Editing a Minibinder Against a DUF1775 Protein

Our starting design is a 69-residue minibinder that lays one strand along a sheet edge of its target, a DUF1775 domain-containing protein from Gammaproteobacteria, and rests two helices against the neighboring surface.

Target: MSDVPVTSILVIASTSTVANAGSNMFVEVLIPQVAASEVSLPGSQGSTQVITMPASGTKTISEITPADINLSTEPPNEGDAWLPSAFYVLGKGDSGDYEVICAIPEWPTDVWLSEDPNDPNAYPAVTLAQVLSHV

Starting binder: MEFDLRIRKLELAIEALEKAEESGSEEDLSHMYNDNGNGITLENIEYEDLSSIIKALERIIELLEERMQ

Folding the sequences together gives this model.
Amino acid sequence: MSDVPVTSILVIASTSTVANAGSNMFVEVLIPQVAASEVSLPGSQGSTQVITMPASGTKTISEITPADINLSTEPPNEGDAWLPSAFYVLGKGDSGDYEVICAIPEWPTDVWLSEDPNDPNAYPAVTLAQVLSHV
Amino acid sequence: MEFDLRIRKLELAIEALEKAEESGSEEDLSHMYNDNGNGITLENIEYEDLSSIIKALERIIELLEERMQ
């Protein structure tokens, strides 16, 4: 098992085929003490994004949990929202292979990344632990 | 059917990365690959990491196939 410091984070995110699931928003991916980046994660309906982020090397893969992986939104307007269909986060050190930190192969259909104050399914920020535990 | 779509999207991402690897162009690593309805976007991908990322996508496919049992 990898016990090496994480120097690179790989994010793979798919956008749902549900109507209006796509977005032009930026999403901040934050893993405290490890990585922080604003990325163009949302894409068009049905698309897939593959993104890397540099990481600090202060934690190993085993020290990062889904509760440490934060997504927060900055949509261009209150009506814009993003619905993923799948979300994967992997990490690796300076050498070796990416290892899975968190895999959400079936994102909940009622957890939209959005700042719409009138939508009970709108979440301006989540951790991946919250997404995994959503009912 | 949902499993098939997820695996298909990962396979399309592998194809995009393999095409970028074959071209040897770092410009392809920061481009959106758009396959009408199945778009693939690559961001902040360095040429030396392509094989590792392809391997990562293949591993995710393996994990999805294991869940199907």

Binder Gly39, Thr41 and Glu43, in strand 2, pair backbone to backbone with target Thr48, Val50 and Thr52. Helix 3 covers target Leu10, Ile12, Tyr88, Leu90 and Tyr98, while helix 1 reaches target Gly46, Pro105 and Glu106. Every structure here is a computed model, and every outcome is predicted rather than measured. Each candidate is built on the best design so far, the baseline, and its edits carry forward only if it does better.

1. Binder Lys9, in helix 1, touches target Gly46 and hydrogen-bonds to its backbone. What happens to binding if we go with Lys9→Trp? Result: Predicted binding gets weaker. Tryptophan loses the hydrogen bond and only grazes target Gly46 and Thr48, so its rigid ring is probably a poor fit here.

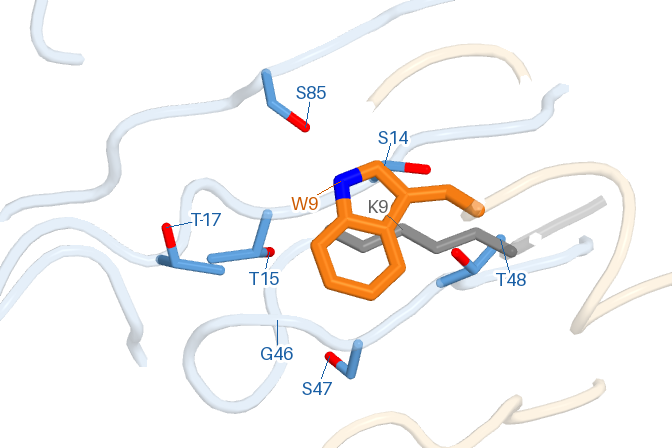
Lys9→Trp near target Gly46, Ser47 and Thr48, with the old side chain gray, the new one orange and target residues blue. Only one of the repeated predictions is pictured each time, with dashes for its possible hydrogen bonds; the discussion ignores those that don't recur across predictions.

2. Binder Ile40, in strand 2, just brushes target Thr48. Should we expect Ile40→Trp to leave binding intact, or change it? Result: The prediction changes for the worse. The ring rests on target Thr48 and Val50, but contacts elsewhere with target Ile12, Ile51 and Asp97 are lost, suggesting that its bulk shifts the binder.

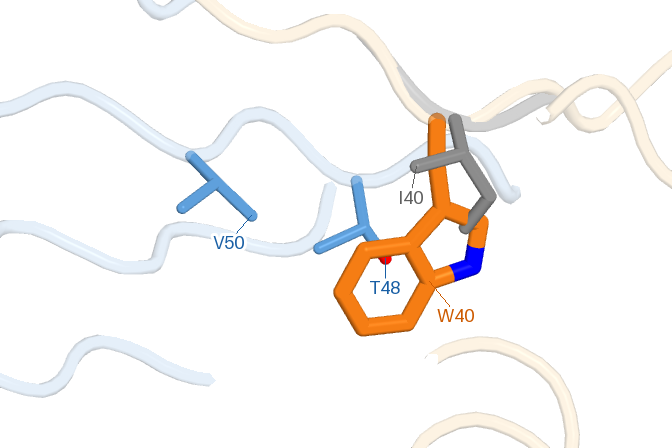
Ile40→Trp with target Thr48 and Val50.

3. Binder Ile60, in helix 3, lies against target Tyr88 and Leu90. Is Ile60→Leu likely to make the binder stickier? Result: No, predicted binding is about the same. Leucine keeps only the contact with target Tyr88, which apparently suffices for a hydrophobic side chain of equal size.

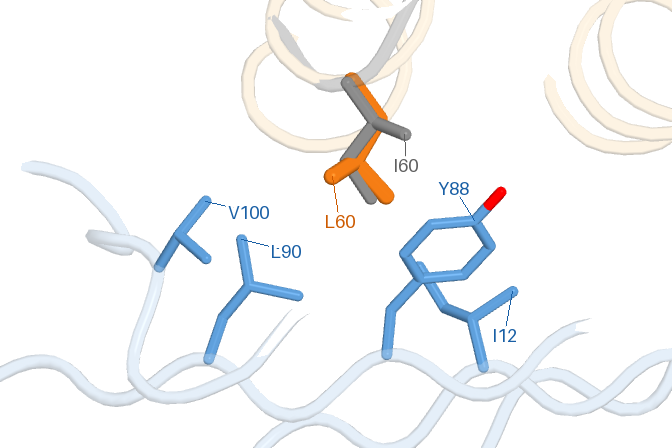
Ile60→Leu with target Ile12, Tyr88 and Leu90.

4. Return to binder Ile40 and its faint contact with target Thr48. Do you think Ile40→Phe holds the target more firmly than the baseline does? Result: No, less firmly in the model. Phenylalanine leans on target Thr48, while binder Arg6 trades its salt bridge to target Glu106 for a hydrogen bond to target Ser85's backbone. Both aromatics do worse, which suggests limited room.

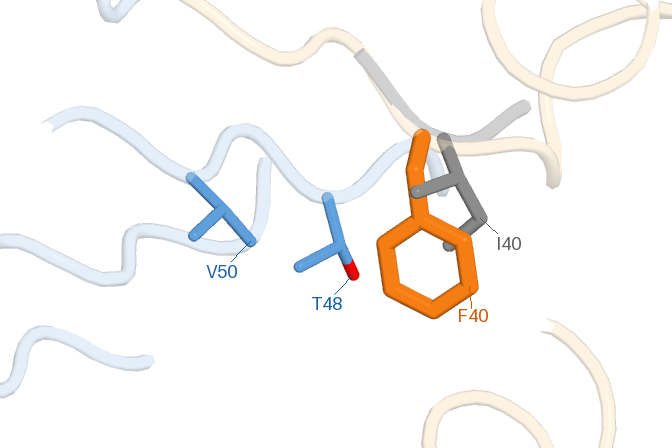
Ile40→Phe with target Thr48 and Val50.

5. Binder Lys9 bonds to target Gly46, and binder Thr41 pairs with the edge strand while touching target Gln49. What happens with Lys9→Thr and Thr41→Leu together? Result: Predicted binding weakens. The leucine preserves the old contacts, but the new threonine meets target Thr48 instead, and binder Arg6 loses its salt bridge. Either edit could be responsible.

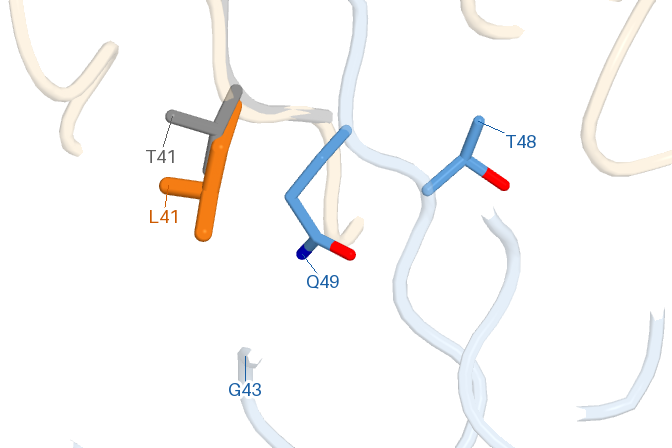
Thr41→Leu with target Gly43, Thr48 and Gln49.

6. In helix 1, binder Phe3 has no lasting target contact, while binder Lys9 bonds to target Gly46. Should Phe3→Val with Lys9→His leave binding intact, or change it? Result: Predicted binding stays roughly intact. Valine makes no steady contact either, and histidine touches target Ser47 and hydrogen-bonds to target Thr48. These gains may offset the contacts binder Arg6 loses with target Pro105 and Glu106.

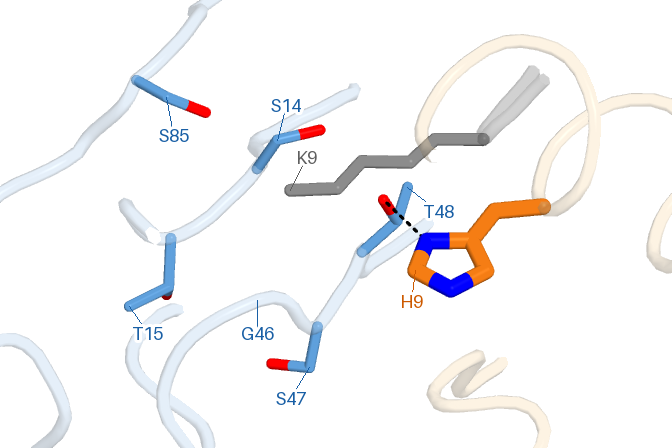
Lys9→His with target Gly46, Ser47 and Thr48.

7. Binder Ile40 still only skims target Thr48. Is Ile40→Val likely to make the binder stickier? Result: No, the prediction is essentially unchanged. Valine skims the same residue and, like isoleucine, suits a strand, so the missing carbon seems dispensable.

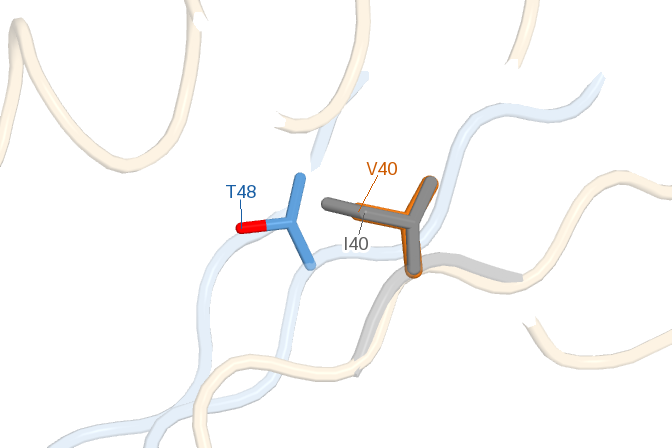
Ile40→Val with target Thr48.

8. In helix 3, binder Ala56 touches target Tyr98, and binder Leu64 touches target Pro105. Would you say Ala56→Ser with Leu64→Lys gives a firmer hold? Result: No, the predicted hold is far weaker. Serine makes only glancing contacts, lysine hydrogen-bonds to target Tyr88 instead, and binder Ile60 loses target Leu90. Placing polar groups against this largely hydrophobic face is probably costly, though we cannot divide the blame.

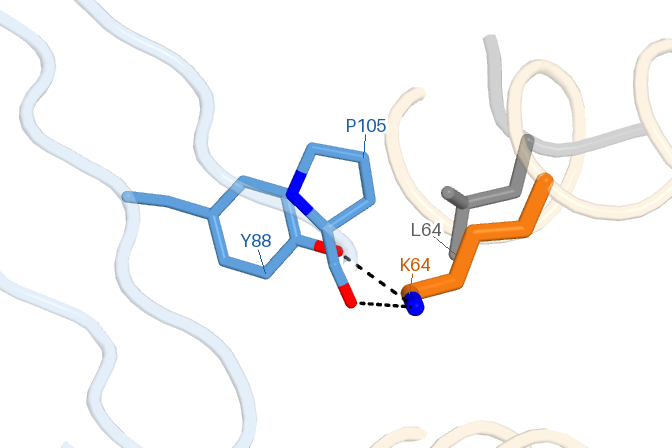
Leu64→Lys with target Tyr88 and Pro105.

9. Earlier in helix 3, binder Ser52 touches target Tyr98, and binder Ile53 touches target Leu10 and Tyr98. What happens with Ser52→Ala and Ile53→Val? Result: Predicted binding improves, and this candidate becomes the baseline. Both new residues meet target Tyr98, and alanine adds target Lys92. Helix 1 adjusts too: binder Glu2 gains target Thr17 and binder Phe3 gains target Glu106, while binder Arg6 loses its salt bridge and binder Lys9 its hydrogen bond. Compact nonpolar side chains may seat helix 3 better, but neither edit is tested alone.

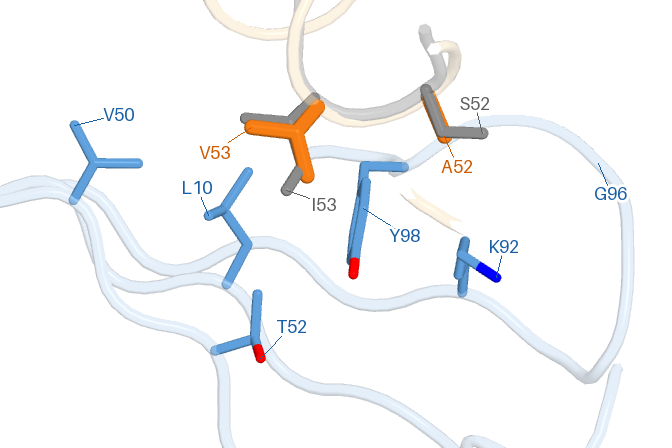
Ser52→Ala and Ile53→Val with target Leu10, Lys92 and Tyr98.

10. Binder Leu57, in helix 3, now rests on target Ile12 and Val50. Should we expect Leu57→Ile to leave binding intact? Result: Yes, about intact in the model. Isoleucine keeps target Ile12, and binder Ile45 picks up target Val50, perhaps compensating for the dropped contact.

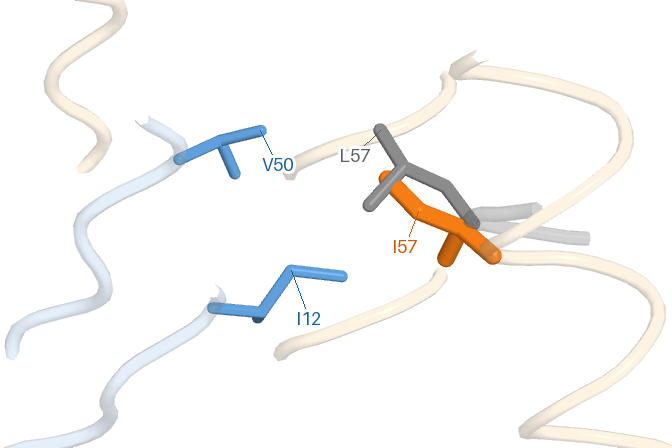
Leu57→Ile with target Ile12 and Val50.

11. Binder Leu42, in strand 2, covers target Val50, and binder Ile60 now meets target Ile12 and Tyr88. Is Leu42→Glu with Ile60→Val likely to be stickier? Result: No, it is predicted to be far less sticky. Glutamate finds no stable partner, and valine keeps only target Tyr88. Lost hydrophobic cover at either site, or both, is the likely cause.

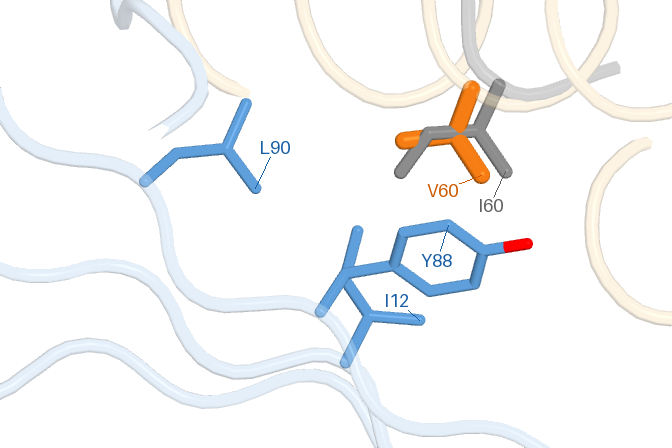
Ile60→Val with target Ile12, Tyr88 and Leu90.

12. Binder Asn44, in the loop after strand 2, hydrogen-bonds with target Thr52, partly through its own backbone. Do you think Asn44→Pro binds more firmly? Result: No, far less firmly, by prediction. The bonds vanish, and proline scarcely reaches that threonine. With no amide hydrogen and a constrained backbone, it probably disrupts the end of the strand pairing.

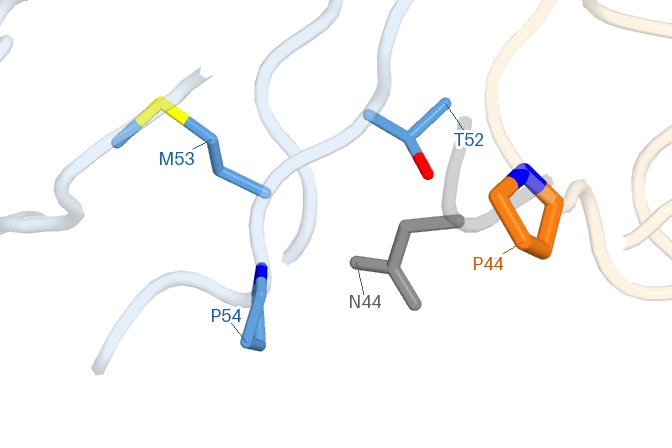
Asn44→Pro with target Thr52, Met53 and Pro54.

13. In this baseline, binder Lys9 leans on target Thr48. What happens if we go with Lys9→Leu? Result: Nothing really; predicted binding is roughly unchanged. Leucine lies against target Ser47 and Thr48, so a positive charge seems unnecessary here.

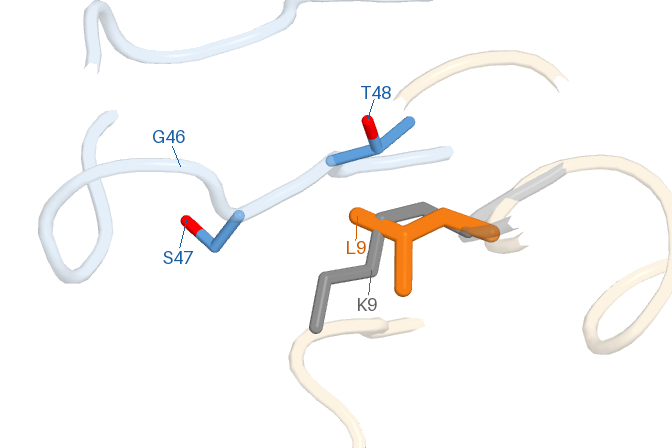
Lys9→Leu with target Gly46, Ser47 and Thr48.

14. The binder's own Leu10, in helix 1, grazes target Ile12 and Thr48. Binder Arg67, in helix 3, touches target Pro105 and forms a salt bridge with target Glu106. Should Leu10→Ser with Arg67→Gln leave binding intact, or change it? Result: Predicted binding changes for the worse. Neither replacement keeps hold of the target. The lost salt bridge may matter, as may the loss of leucine's hydrophobic bulk.

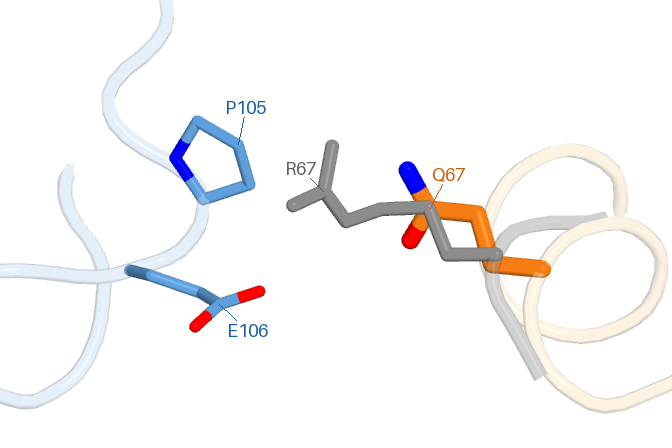
Arg67→Gln with target Pro105 and Glu106.

15. Binder Ala13, in helix 1, brushes target Val50, on which binder Leu42 rests. Is Ala13→Gly with Leu42→Ile likely to be stickier? Result: No, it is predicted to be less sticky. Isoleucine retains the contact, while glycine has none. Glycine may loosen helix 1, which loses some other contacts, though the isoleucine could also contribute.

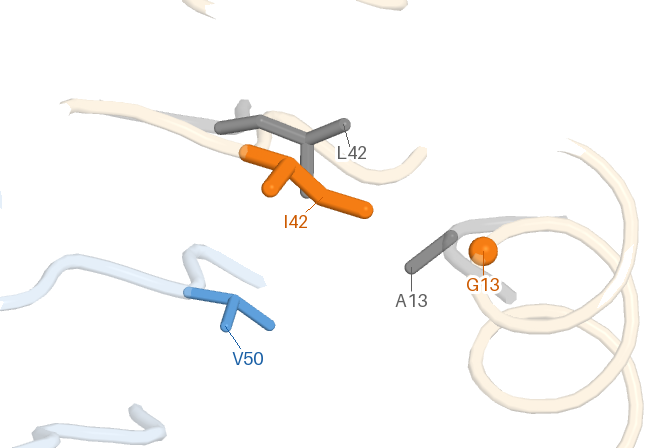
Ala13→Gly and Leu42→Ile with target Val50.

16. Binder Ile45, in the loop, now only lightly touches target Val50 and Thr52. Would you expect a firmer hold from Ile45→Lys? Result: No, the computed hold is far weaker. Lysine grazes target Ser37 and Thr52, and binder Glu2 loses target Thr17. The local contacts hardly explain so large a drop; perhaps isoleucine supports the binder's own fold.

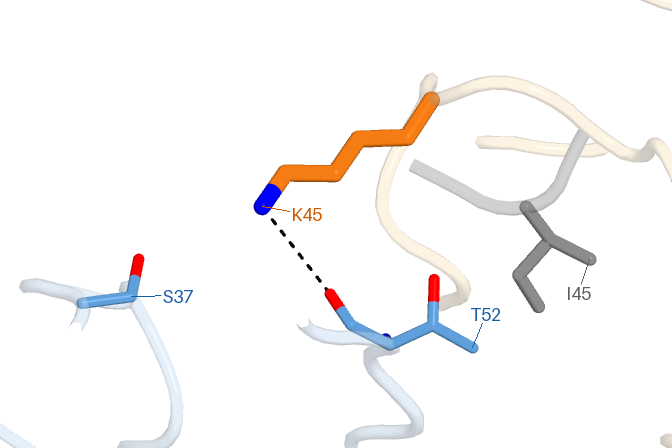
Ile45→Lys with target Ser37 and Thr52, the old binder overlaid on the new pose.

17. Binder Val53 sits against target Tyr98. What happens with Val53→Asp? Result: Predicted binding gets much weaker. Aspartate meets target Leu10 instead, where its charge probably gives up water without gaining a partner.

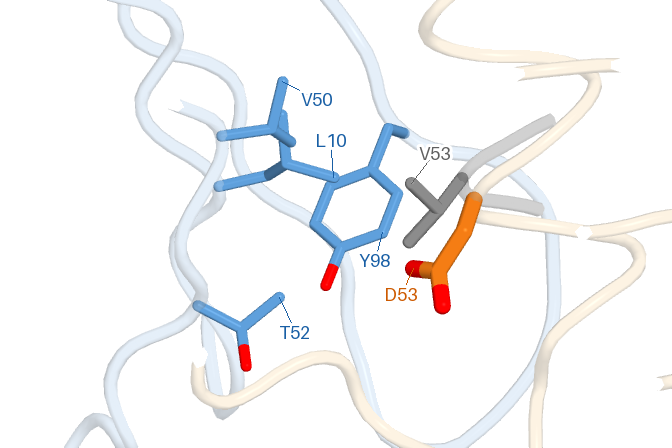
Val53→Asp with target Leu10, Val50 and Tyr98.

18. Binder Arg6, in helix 1, now touches target Ser14 and Ala86 and hydrogen-bonds to target Pro105's backbone. Should Arg6→Leu leave binding intact, or change it? Result: Predicted binding changes for the better, and this candidate becomes the baseline. Leucine settles on target Thr48, and binder Phe3 gains target Pro105. A shorter, uncharged side chain may be easier to bury here.

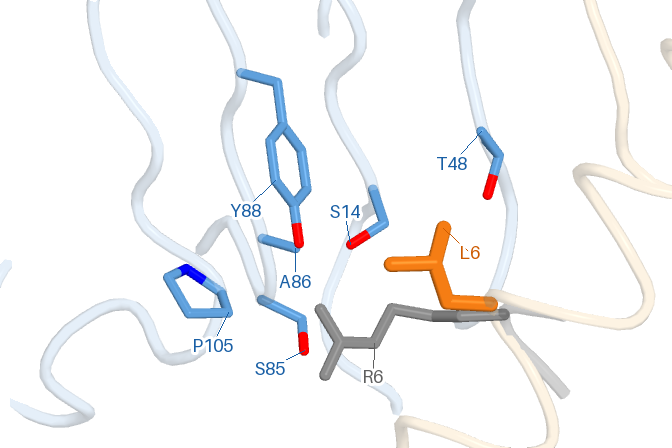
Arg6→Leu with target Ser14, Thr48, Ala86 and Pro105.

19. Binder Leu10 skims target Ile12 and Thr48, while binder Glu43 pairs with target Val50 and Thr52 and touches target Ile51. Is Leu10→Ile with Glu43→Ala likely to be stickier? Result: No, predicted binding is about the same, so the baseline stands. Isoleucine has no lasting contact, and alanine keeps those of glutamate, presumably because strand pairing relies on the backbone.

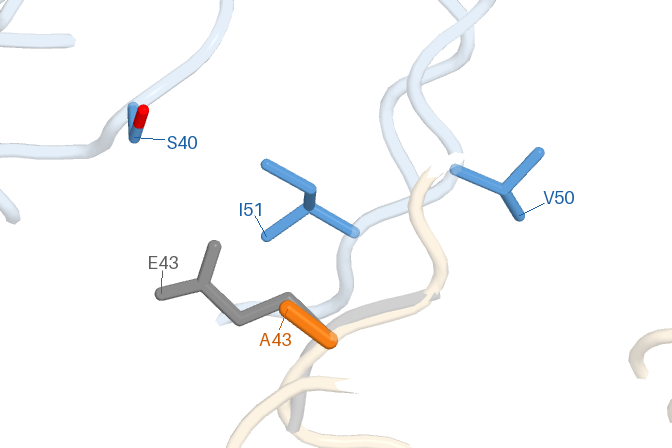
Glu43→Ala with target Ser40, Val50 and Ile51.

The best design overall is candidate 18, carrying Arg6→Leu, Ser52→Ala and Ile53→Val. It is predicted to bind better than the start, and its interface is modelled with confidence.

Final binder: MEFDLLIRKLELAIEALEKAEESGSEEDLSHMYNDNGNGITLENIEYEDLSAVIKALERIIELLEERMQ

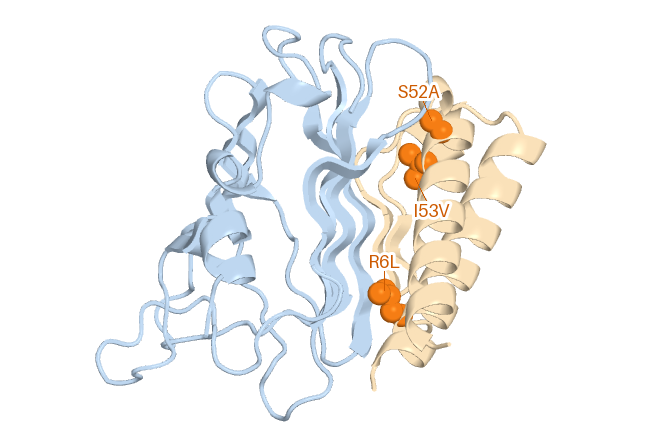
The final complex, with the target pale blue, the binder pale orange and side chains that differ from the start as orange spheres.

So what does this target want? The predictions favor a strand whose backbone, at binder positions 39, 41 and 43, pairs with target Thr48, Val50 and Thr52, followed by a hydrogen-bonding asparagine at binder position 44 and isoleucine at 45. They favor small nonpolar side chains at binder positions 52, 53 and 56 around target Tyr98, and larger aliphatic ones at 42, 57 and 60 over target Val50, Ile12 and Tyr88. Leucine is preferred to arginine at binder position 6. Charges sit where they have partners: binder Asp49, Lys55 and Arg67 with target Lys92, Asp97 and Glu106, respectively.

On the binder, the predictions argue against tryptophan at 9, large aromatics at 40, proline at 44, lysine at 45 and aspartate at 53. Paired edits also suggest, less certainly, avoiding polar replacements at 10, 42, 56 and 64, and glycine at 13.